The starting design was a 116-residue nanobody directed at the UPF0235 protein JCR33_10640 from Alphaproteobacteria. All structures and binding effects described here were computed, and none was measured.

Target sequence: MADANAFWRHVDDGLLLAVRVTPKASADRIEGPLSLDDGSVRLALKVRAVPDKGAANKAVEALIAKAFGVRKSDVAVTSGSTSRLKTVRIDGEPGALASRARTLVEP

Starting nanobody: EVQLVESGGGLVQAGGSLRLSCAASGSIVSINEMGWYRQAPGKQRVVVASIDSDGIKMYSNSVKGRFTISRDNAKNTVYLQMNSLKPEDTAVYYCWLDLDGRGEYWGQGTQVTVSS

In silico complex, binder last:
């Protein structure tokens, strides 16, 4: 069942990612996907940045841009109900971006 | 200052069960999330399970369906019930927590060994 627990979904000109962010960590690192009880999946991230809204969001955007091989300007944090649960938009060709996202499922 | 004390590790035969506990003490104000990581010999430390302040549980694919995380907020304690253990689960298990505004903290680790 490849991609059954994907942390991303396609939108017209990119992807939306469901992420969980731990700020003030020892490193900037993608931890991999985690499954929730309702079957949804979030990509767990750690960033060194403090939990200040602006600093942590910028660190998340940079980490995702590097992982997906896109420009930082192509990545934006678009929502979060708390500082650690965020939605991230990546602008670009959805199929190519999704192929990259699948590599993060199988580290 | 914050201290994490793990317990419950040990040697168990494949197919058996263990329950890990981790109590957090010290200057604890608000815990965003608690969880468990493990590190097998020669491998990176990887996330196993976590539980947030709303009670939302998350699991790595390798343990989903076999392990159950829970927390007792009154005791600032997180548990990991490990069922149907396999030799591949052999690792040092680390308790972890994320304090709002203060970042992450780690326990010293407890060895789990699953014999075939």
């Amino acid at each position: 069942m490849a991609d059954a627990n994907a942390f991303w979904r396609h939108v017209d000109d990119g992807l939306l990612l469901a992420v969980r962010v731990t700020p003030k960590a020892s490193a900037d690192r993608i931890e991999g996907p985690l499954s929730l009880d309702d079957g949804s999946v979030r990509l767990a991230l750690k960033v060194r940045a403090v939990p200040d809204k602006g600093a942590a969001n910028k660190a998340v955007e940079a980490l995702i841009a590097k992982a997906f091989g896109v420009r930082k300007s192509d990545v934006a944090v678009t929502s979060g109900s708390t500082s650690r649960l965020k939605t991230v938009r990546i602008d670009g060709e959805p199929g190519a971006l999704a192929s990259r996202a699948r590599t993060l499922v199988e580290p | 200052e914050v201290q994490l004390v793990e317990s419950g590790g040990g040697l168990v035969q494949a197919g058996g069960s263990l329950r890990l506990s981790c109590a957090a003490s010290g200057s604890i104000v608000s815990i965003n999330e608690m969880g468990w990581y493990r590190q097998a010999p020669g491998k990176q430390r990887v996330v196993v399970a976590s539980i947030d302040s709303d009670g939302i549980k998350m699991y790595s694919n390798s343990v989903k369906g076999r392990f159950t995380i829970s927390r007792d907020n009154a005791k600032n304690t997180v548990y990991l019930q490990m069922n149907s253990l396999k030799p591949e689960d052999t690792a040092v298990y680390y308790c972890w927590l994320d304090l709002d505004g203060r970042g992450e903290y780690w326990g010293q680790g407890t060895q789990v060994t699953v014999s075939s």

Residues are numbered sequentially along each chain, without an antibody numbering scheme.

The nanobody lay across the target's strands and adjoining loops. Its CDR2 covered target residues 34 to 36: Ile56 rested on Leu36, Met58 lay against Arg20, Leu34 and Leu36, and Tyr59 made a main-chain hydrogen bond with Ser35. From the framework, Val47 met target Leu34, Lys64 met target Ser35, and Tyr37 hydrogen-bonded to target Lys46.

The binder's Glu33 and Asp52 formed salt bridges with target Arg20 and Arg84 respectively, and its Asn32 also leaned on Arg84. In CDR3, Trp96 and Asp98 sat against target Thr22, while Glu104 contacted the target's Ala25, hydrogen-bonded to its Ser26 backbone and paired with its Lys46.

## Trial 1: position 33

Glu33→Tyr, in CDR1, scored below the parent, which at this point was the starting design. The tyrosine lay against target Thr22, Glu31 and Lys46 and hydrogen-bonded to Glu31, but the salt bridge to target Arg20 was gone. Binder Ile56 also left target Leu36. New contacts from binder Asp54 and Asp98 apparently did not repay these losses.

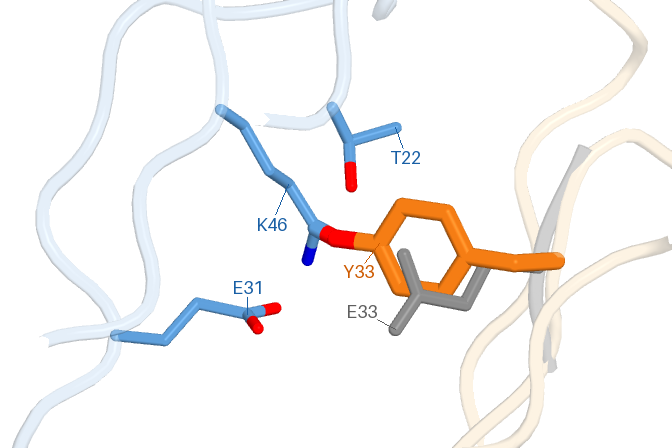
Glu33→Tyr with target Thr22, Glu31 and Lys46; in the close-ups, old side chains are gray, new ones orange and target residues blue. These views use one predicted model apiece and draw its polar contacts as dashes; the text counts only contacts that most of the models share.

## Trial 2: position 98

Asp98→Glu left predicted binding essentially unchanged. The longer CDR3 side chain gave up target Thr22 and instead reached Ala25 and the Ser26 backbone, which looked like an even trade.

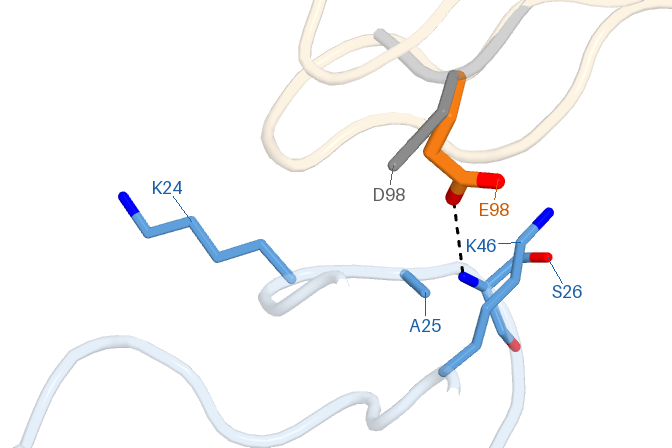
Asp98→Glu with target Lys24, Ala25, Ser26 and Lys46.

## Trial 3: position 32

The calculation neither favored nor disfavored Asn32→Tyr. Both side chains rested on target Arg84. An aromatic ring can stack against arginine, but here it offered no evident advantage.

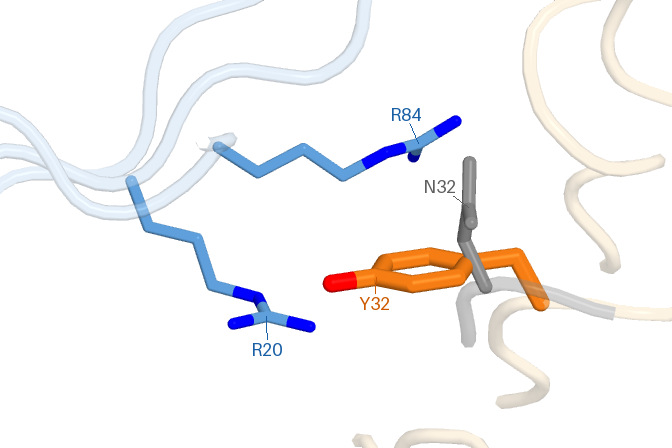
Asn32→Tyr with target Arg20 and Arg84.

## Trial 4: position 104

Glu104→Thr was predicted to bind much more weakly, and the variant could not be placed reliably on the target. Threonine is short and uncharged, so it probably could not replace the glutamate's link between the target's Ser26 backbone and Lys46.

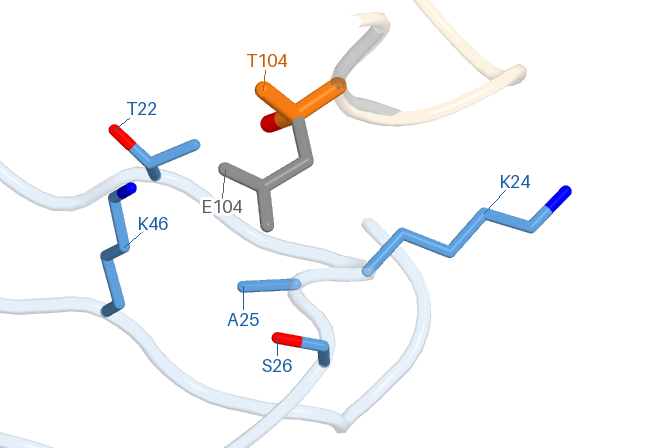
Glu104→Thr laid onto the parent's pose, with target Ala25, Ser26 and Lys46.

## Trial 5: positions 101 and 102

Gly101→Lys/Arg102→Lys scored level with the parent. Both original CDR3 residues only grazed target Lys24. Lys102 did the same, while Lys101 hydrogen-bonded to it through the main chain, an interaction that does not require a lysine side chain.

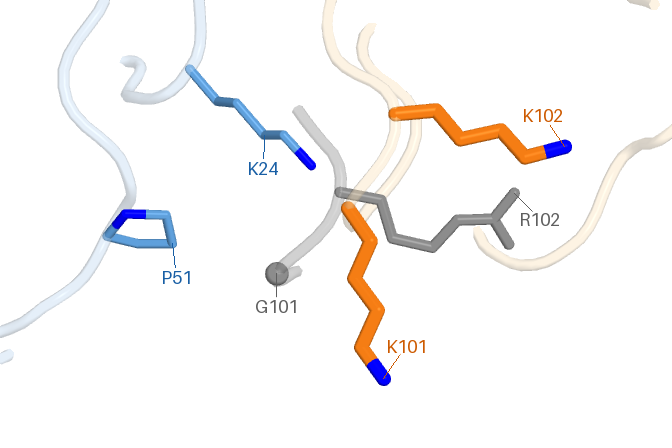
Gly101→Lys/Arg102→Lys with target Lys24 and Pro51.

## Trial 6: position 104

Glu104→Phe was disfavored by the calculation. The ring lay against target Lys46, but the salt bridge and the contacts with target Ala25 and Ser26 disappeared, although binder Asn32 gained a hydrogen bond to target Arg84. Covering the lysine seemed a poor substitute for pairing with its charge.

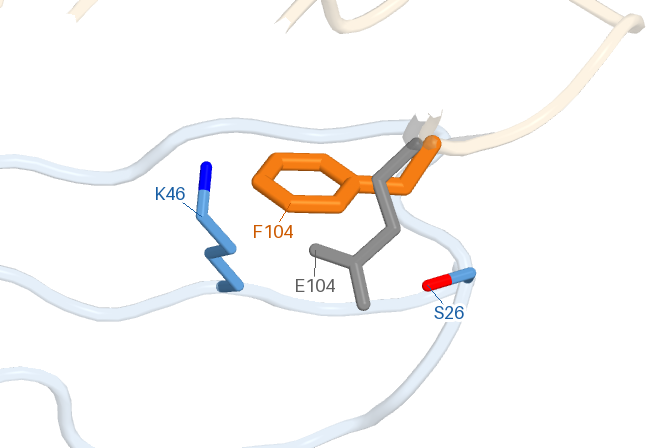
Glu104→Phe with target Ser26 and Lys46.

## Trial 7: position 57

With Lys57→Ile, the design scored far below the parent and had no dependable pose. This CDR2 lysine had only brushed target Ser35, Leu36 and Asp37, so its contacts do not explain so large a loss. Its charge may have complemented Asp37, or isoleucine may have disturbed the local backbone.

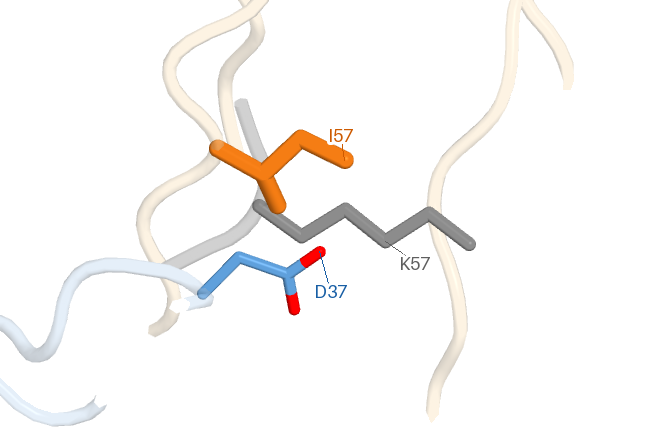
Lys57→Ile with target Asp37.

## Trial 8: position 53

Ser53→Ala made no appreciable difference to predicted binding. The serine had been at the very edge of target Arg84, and the alanine made no persistent contact, suggesting that the hydroxyl contributed little.

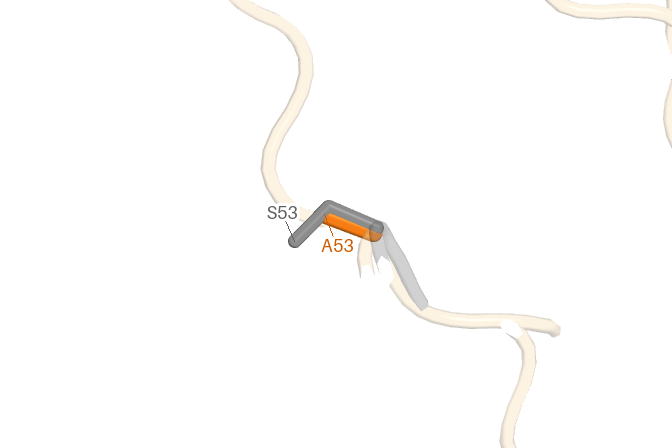
Ser53→Ala, with no target residue close enough to draw.

## Trial 9: position 102

Arg102→Asn scored about the same as the parent. A glancing contact with target Lys24 gave way to an equally slight one with Ser26. Together with the earlier lysine variant, this pointed to a peripheral, tolerant position.

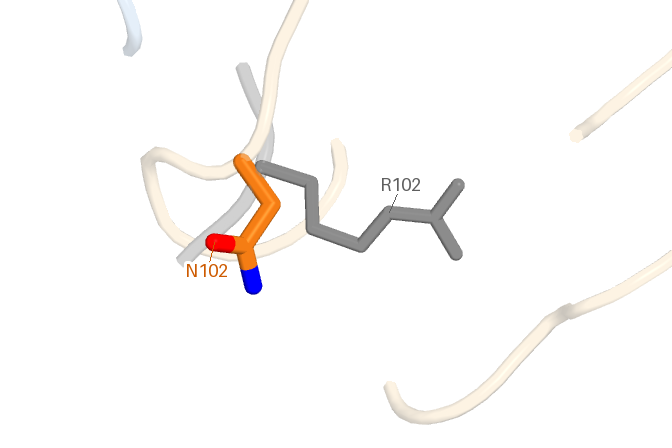
Arg102→Asn, with no target residue close enough to draw.

## Trial 10: position 100

The calculation was indifferent to Asp100→Asn. The aspartate had no lasting contact with the target, and the asparagine merely skimmed target Lys24. In this parent, removing the charge broke no salt bridge.

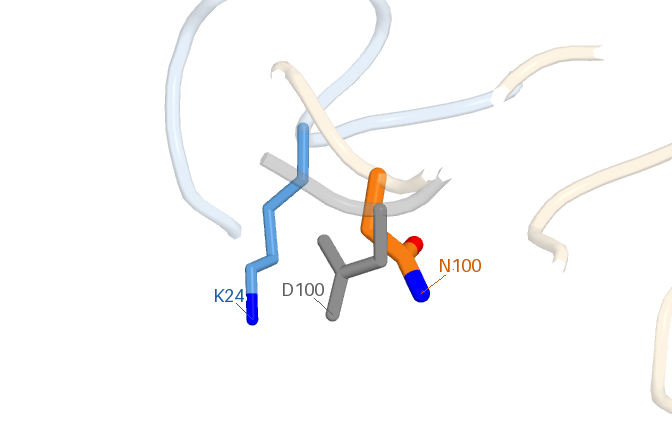
Asp100→Asn with target Lys24.

## Trial 11: position 104

Glu104→Gln was predicted to bind more weakly. Glutamine has nearly the shape of glutamate and can still form hydrogen bonds, yet it kept only faint contact with target Ser26 and Lys46. This close comparison suggested that the negative charge itself held the side chain in place.

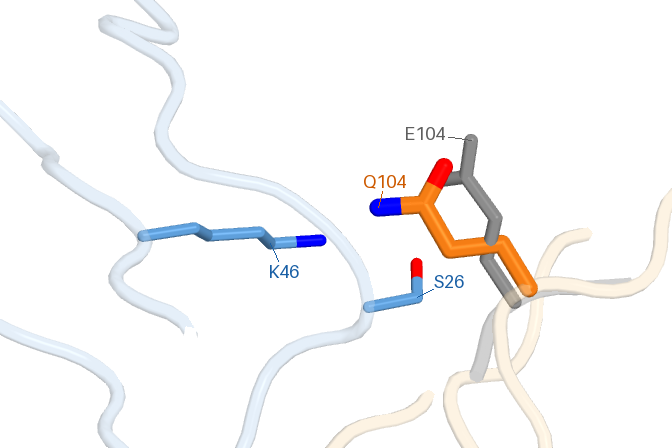
Glu104→Gln with target Ser26 and Lys46.

## Trial 12: positions 57 and 58

Lys57→Asn/Met58→Tyr scored below the parent. The pair replaced a lightly engaged lysine and a methionine seated on target Arg20, Leu34 and Leu36. The resulting pose was too uncertain to interpret, and the loss could not be assigned to either mutation.

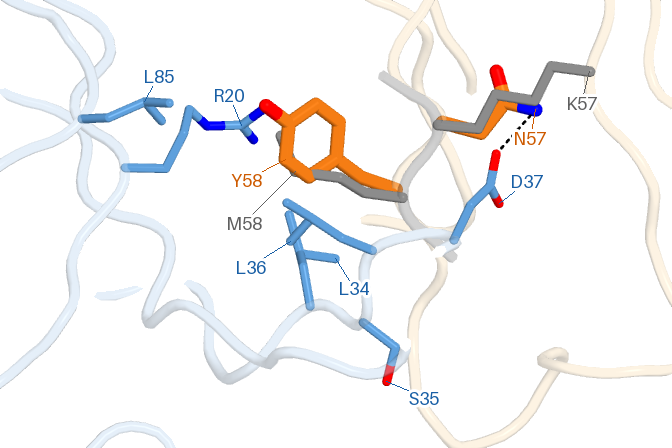
Lys57→Asn/Met58→Tyr with target Arg20, Leu34, Ser35, Leu36 and Asp37.

## Trial 13: position 56

The calculation strongly disfavored Ile56→Tyr, and no trustworthy pose emerged. Isoleucine had made a compact hydrophobic contact with target Leu36. A longer, rigid ring may not have fitted there without displacing CDR2.

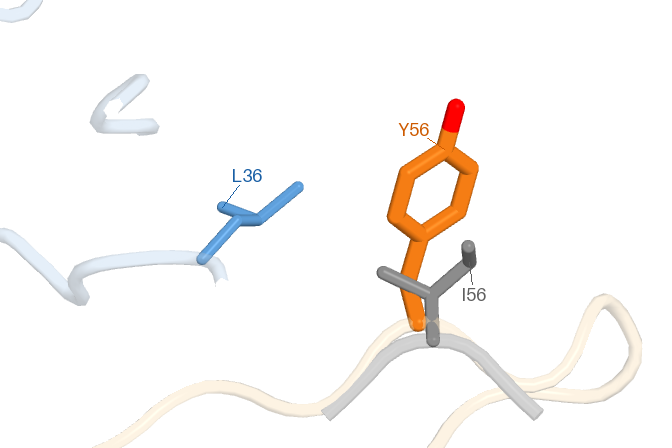
Ile56→Tyr laid onto the parent's pose, with target Leu36.

## Trial 14: position 50

Ser50→Leu was predicted to bind much more tightly and became the new parent. The serine, in CDR2, had scarcely reached target Leu34, whereas leucine settled against both Leu34 and Arg20. Binder Glu33 also gained a salt bridge to target Arg84. The likely explanation is that a larger nonpolar side chain filled spare room beside the target's hydrophobic strand surface.

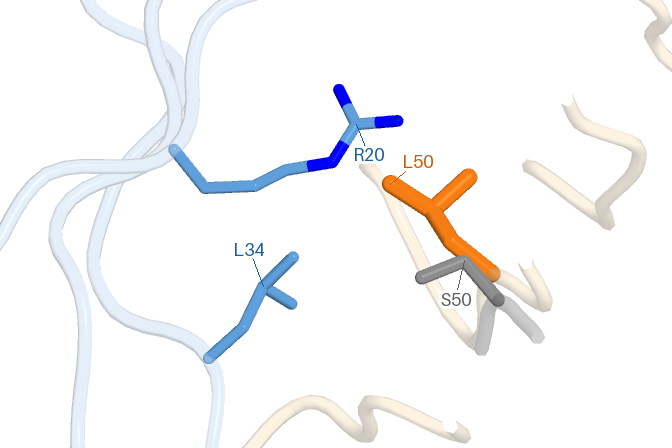
Ser50→Leu with target Arg20 and Leu34.

## Trial 15: position 59

Tyr59→Phe scored on a par with the Leu50 parent and was not kept. The hydrogen bond to target Ser35 ran between backbones, so it survived removal of the hydroxyl. Elsewhere, binder Trp96 gained contact with target Lys46 and binder Leu50 lost target Arg20.

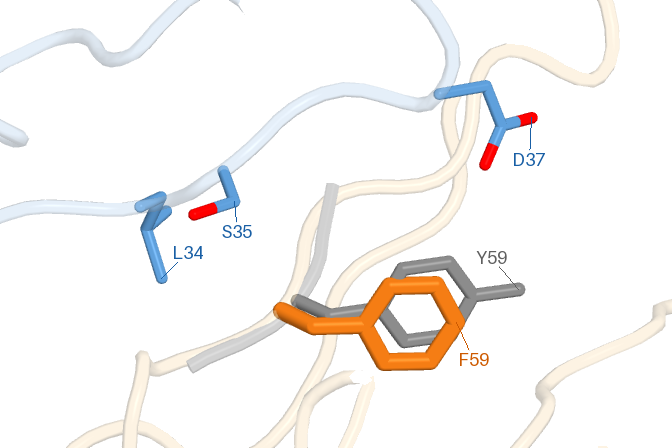
Tyr59→Phe with target Leu34, Ser35 and Asp37.

## Trial 16: position 104

Glu104→Ile fell far below the parent's score. Isoleucine rested on target Ser26 but lost the hydrogen bonds to it, the Ala25 contact and the Lys46 salt bridge. Binder Glu33, Tyr37 and Gly101 also lost interactions with target Arg84, Glu31 and Lys24 respectively. Every replacement for Glu104 had removed its charge, and the two β-branched ones fared worst, perhaps because their shape was a further handicap.

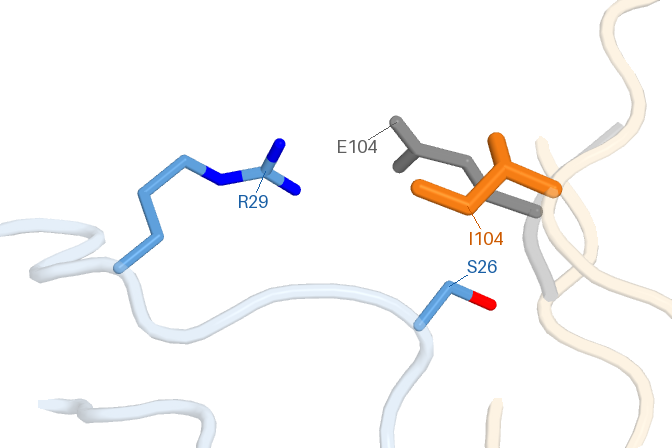
Glu104→Ile with target Ser26 and Arg29.

## Trial 17: position 58

Met58→Tyr was favored by the calculation and was carried forward alongside Leu50. The ring covered the same target residues as methionine, Arg20, Leu34 and Leu36, and its broad face plausibly suited this mix of arginine and leucines better. Binder Glu33 gained a hydrogen bond to target Thr22, while binder Leu50 lost target Arg20.

The same tyrosine had been part of the disfavored pair in trial 12. That result may have reflected Asn57, but Leu50 was also absent then, so the comparison did not settle the cause.

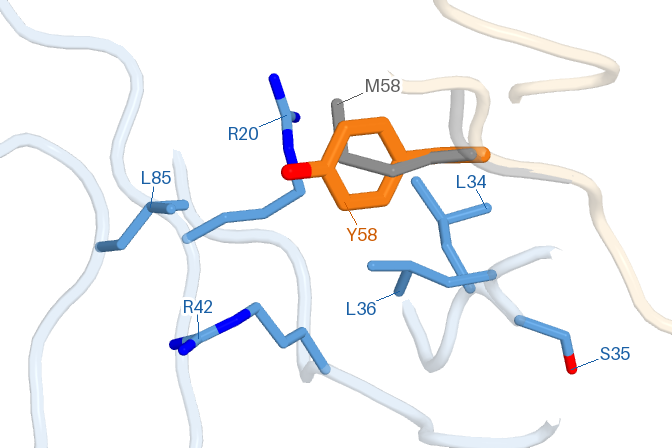
Met58→Tyr with target Arg20, Leu34, Ser35, Leu36, Arg42 and Leu85.

## Trial 18: positions 58 and 103

For Tyr58→Ser/Gly103→Ser, predicted binding was far weaker. Ser58 still met target Leu34 and Leu36 but no longer reached Arg20. Ser103 lost the glycine's slight contact with target Lys24, and neighboring binder Glu104 came off target Ala25. Losing the ring and restricting the CDR3 backbone were both plausible costs, and the pair did not separate them.

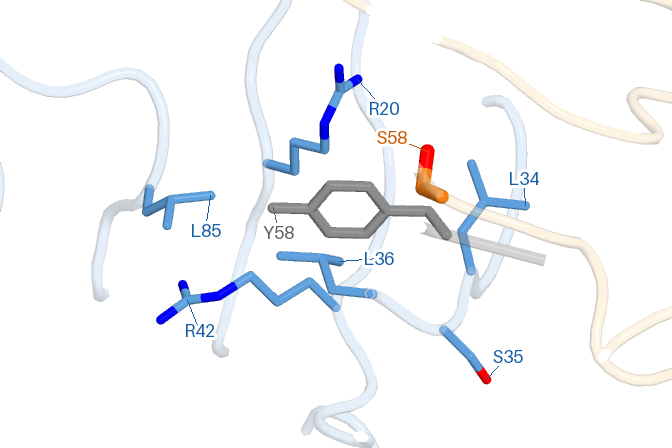
Tyr58→Ser with target Arg20, Leu34, Ser35, Leu36, Arg42 and Leu85.

## Trial 19: positions 52 and 96

Asp52→Thr/Trp96→Tyr scored above the parent, and both mutations were kept. By then Asp52 had no regular target contact, and threonine only just reached target Arg20. Tyr96 sat more lightly on target Thr22 and Lys46 than tryptophan had.

The gains appeared elsewhere: binder Asp100 formed a salt bridge with target Arg84, and binder Glu104 lay more closely against target Lys46. Meanwhile, binder Glu33 lost its bonds to target Thr22 and Arg84, and binder Leu50 lost target Leu34. The interface may have settled into a better arrangement, but the contacts gave no clear explanation, and neither mutation could be credited alone.

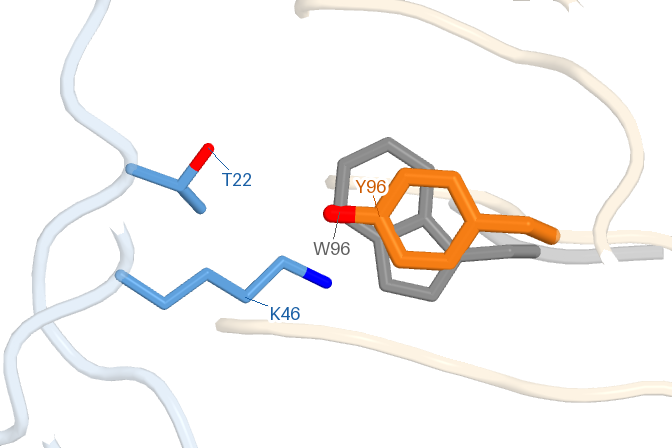
Trp96→Tyr with target Thr22 and Lys46.

## The final design

The best design carried Ser50→Leu/Asp52→Thr/Met58→Tyr/Trp96→Tyr. It scored far above the starting nanobody, and its interface was modelled with confidence.

Final nanobody: EVQLVESGGGLVQAGGSLRLSCAASGSIVSINEMGWYRQAPGKQRVVVALITSDGIKYYSNSVKGRFTISRDNAKNTVYLQMNSLKPEDTAVYYCYLDLDGRGEYWGQGTQVTVSS

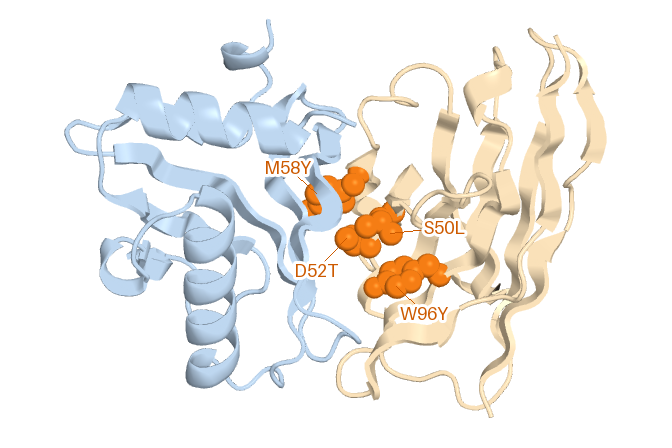
The final complex, with the target pale blue, the binder pale orange and the side chains that differ from the start as orange spheres.

## What this target wants

The predictions favored acidic side chains facing the target's basic residues. The clearest case was binder Glu104 at target Lys46, where neutral polar, aliphatic and aromatic replacements all scored lower. Binder Glu33 paired with target Arg20. In the final model, binder Asp98 and Asp100 both engaged target Arg84, though conservative changes to them had been neutral in the starting design.

Around target Arg20, Leu34 and Leu36, the predictions favored well-fitted nonpolar bulk: an aromatic ring at binder position 58, isoleucine over tyrosine at 56, and leucine at 50. Leucine gave the largest single gain, although its direct contacts did not persist in the final model. The binder's framework residues Tyr37, Val47 and Lys64 supported the interface, as did main-chain hydrogen bonds from its residues 59 and 101 to target Ser35 and Lys24.

Binder positions 32, 53, 59, 101 and 102 tolerated the changes tried. The predictions argued against removing the charge at 104, putting tyrosine at 33 or 56, and replacing Lys57 with isoleucine, however marginal that lysine's contacts looked.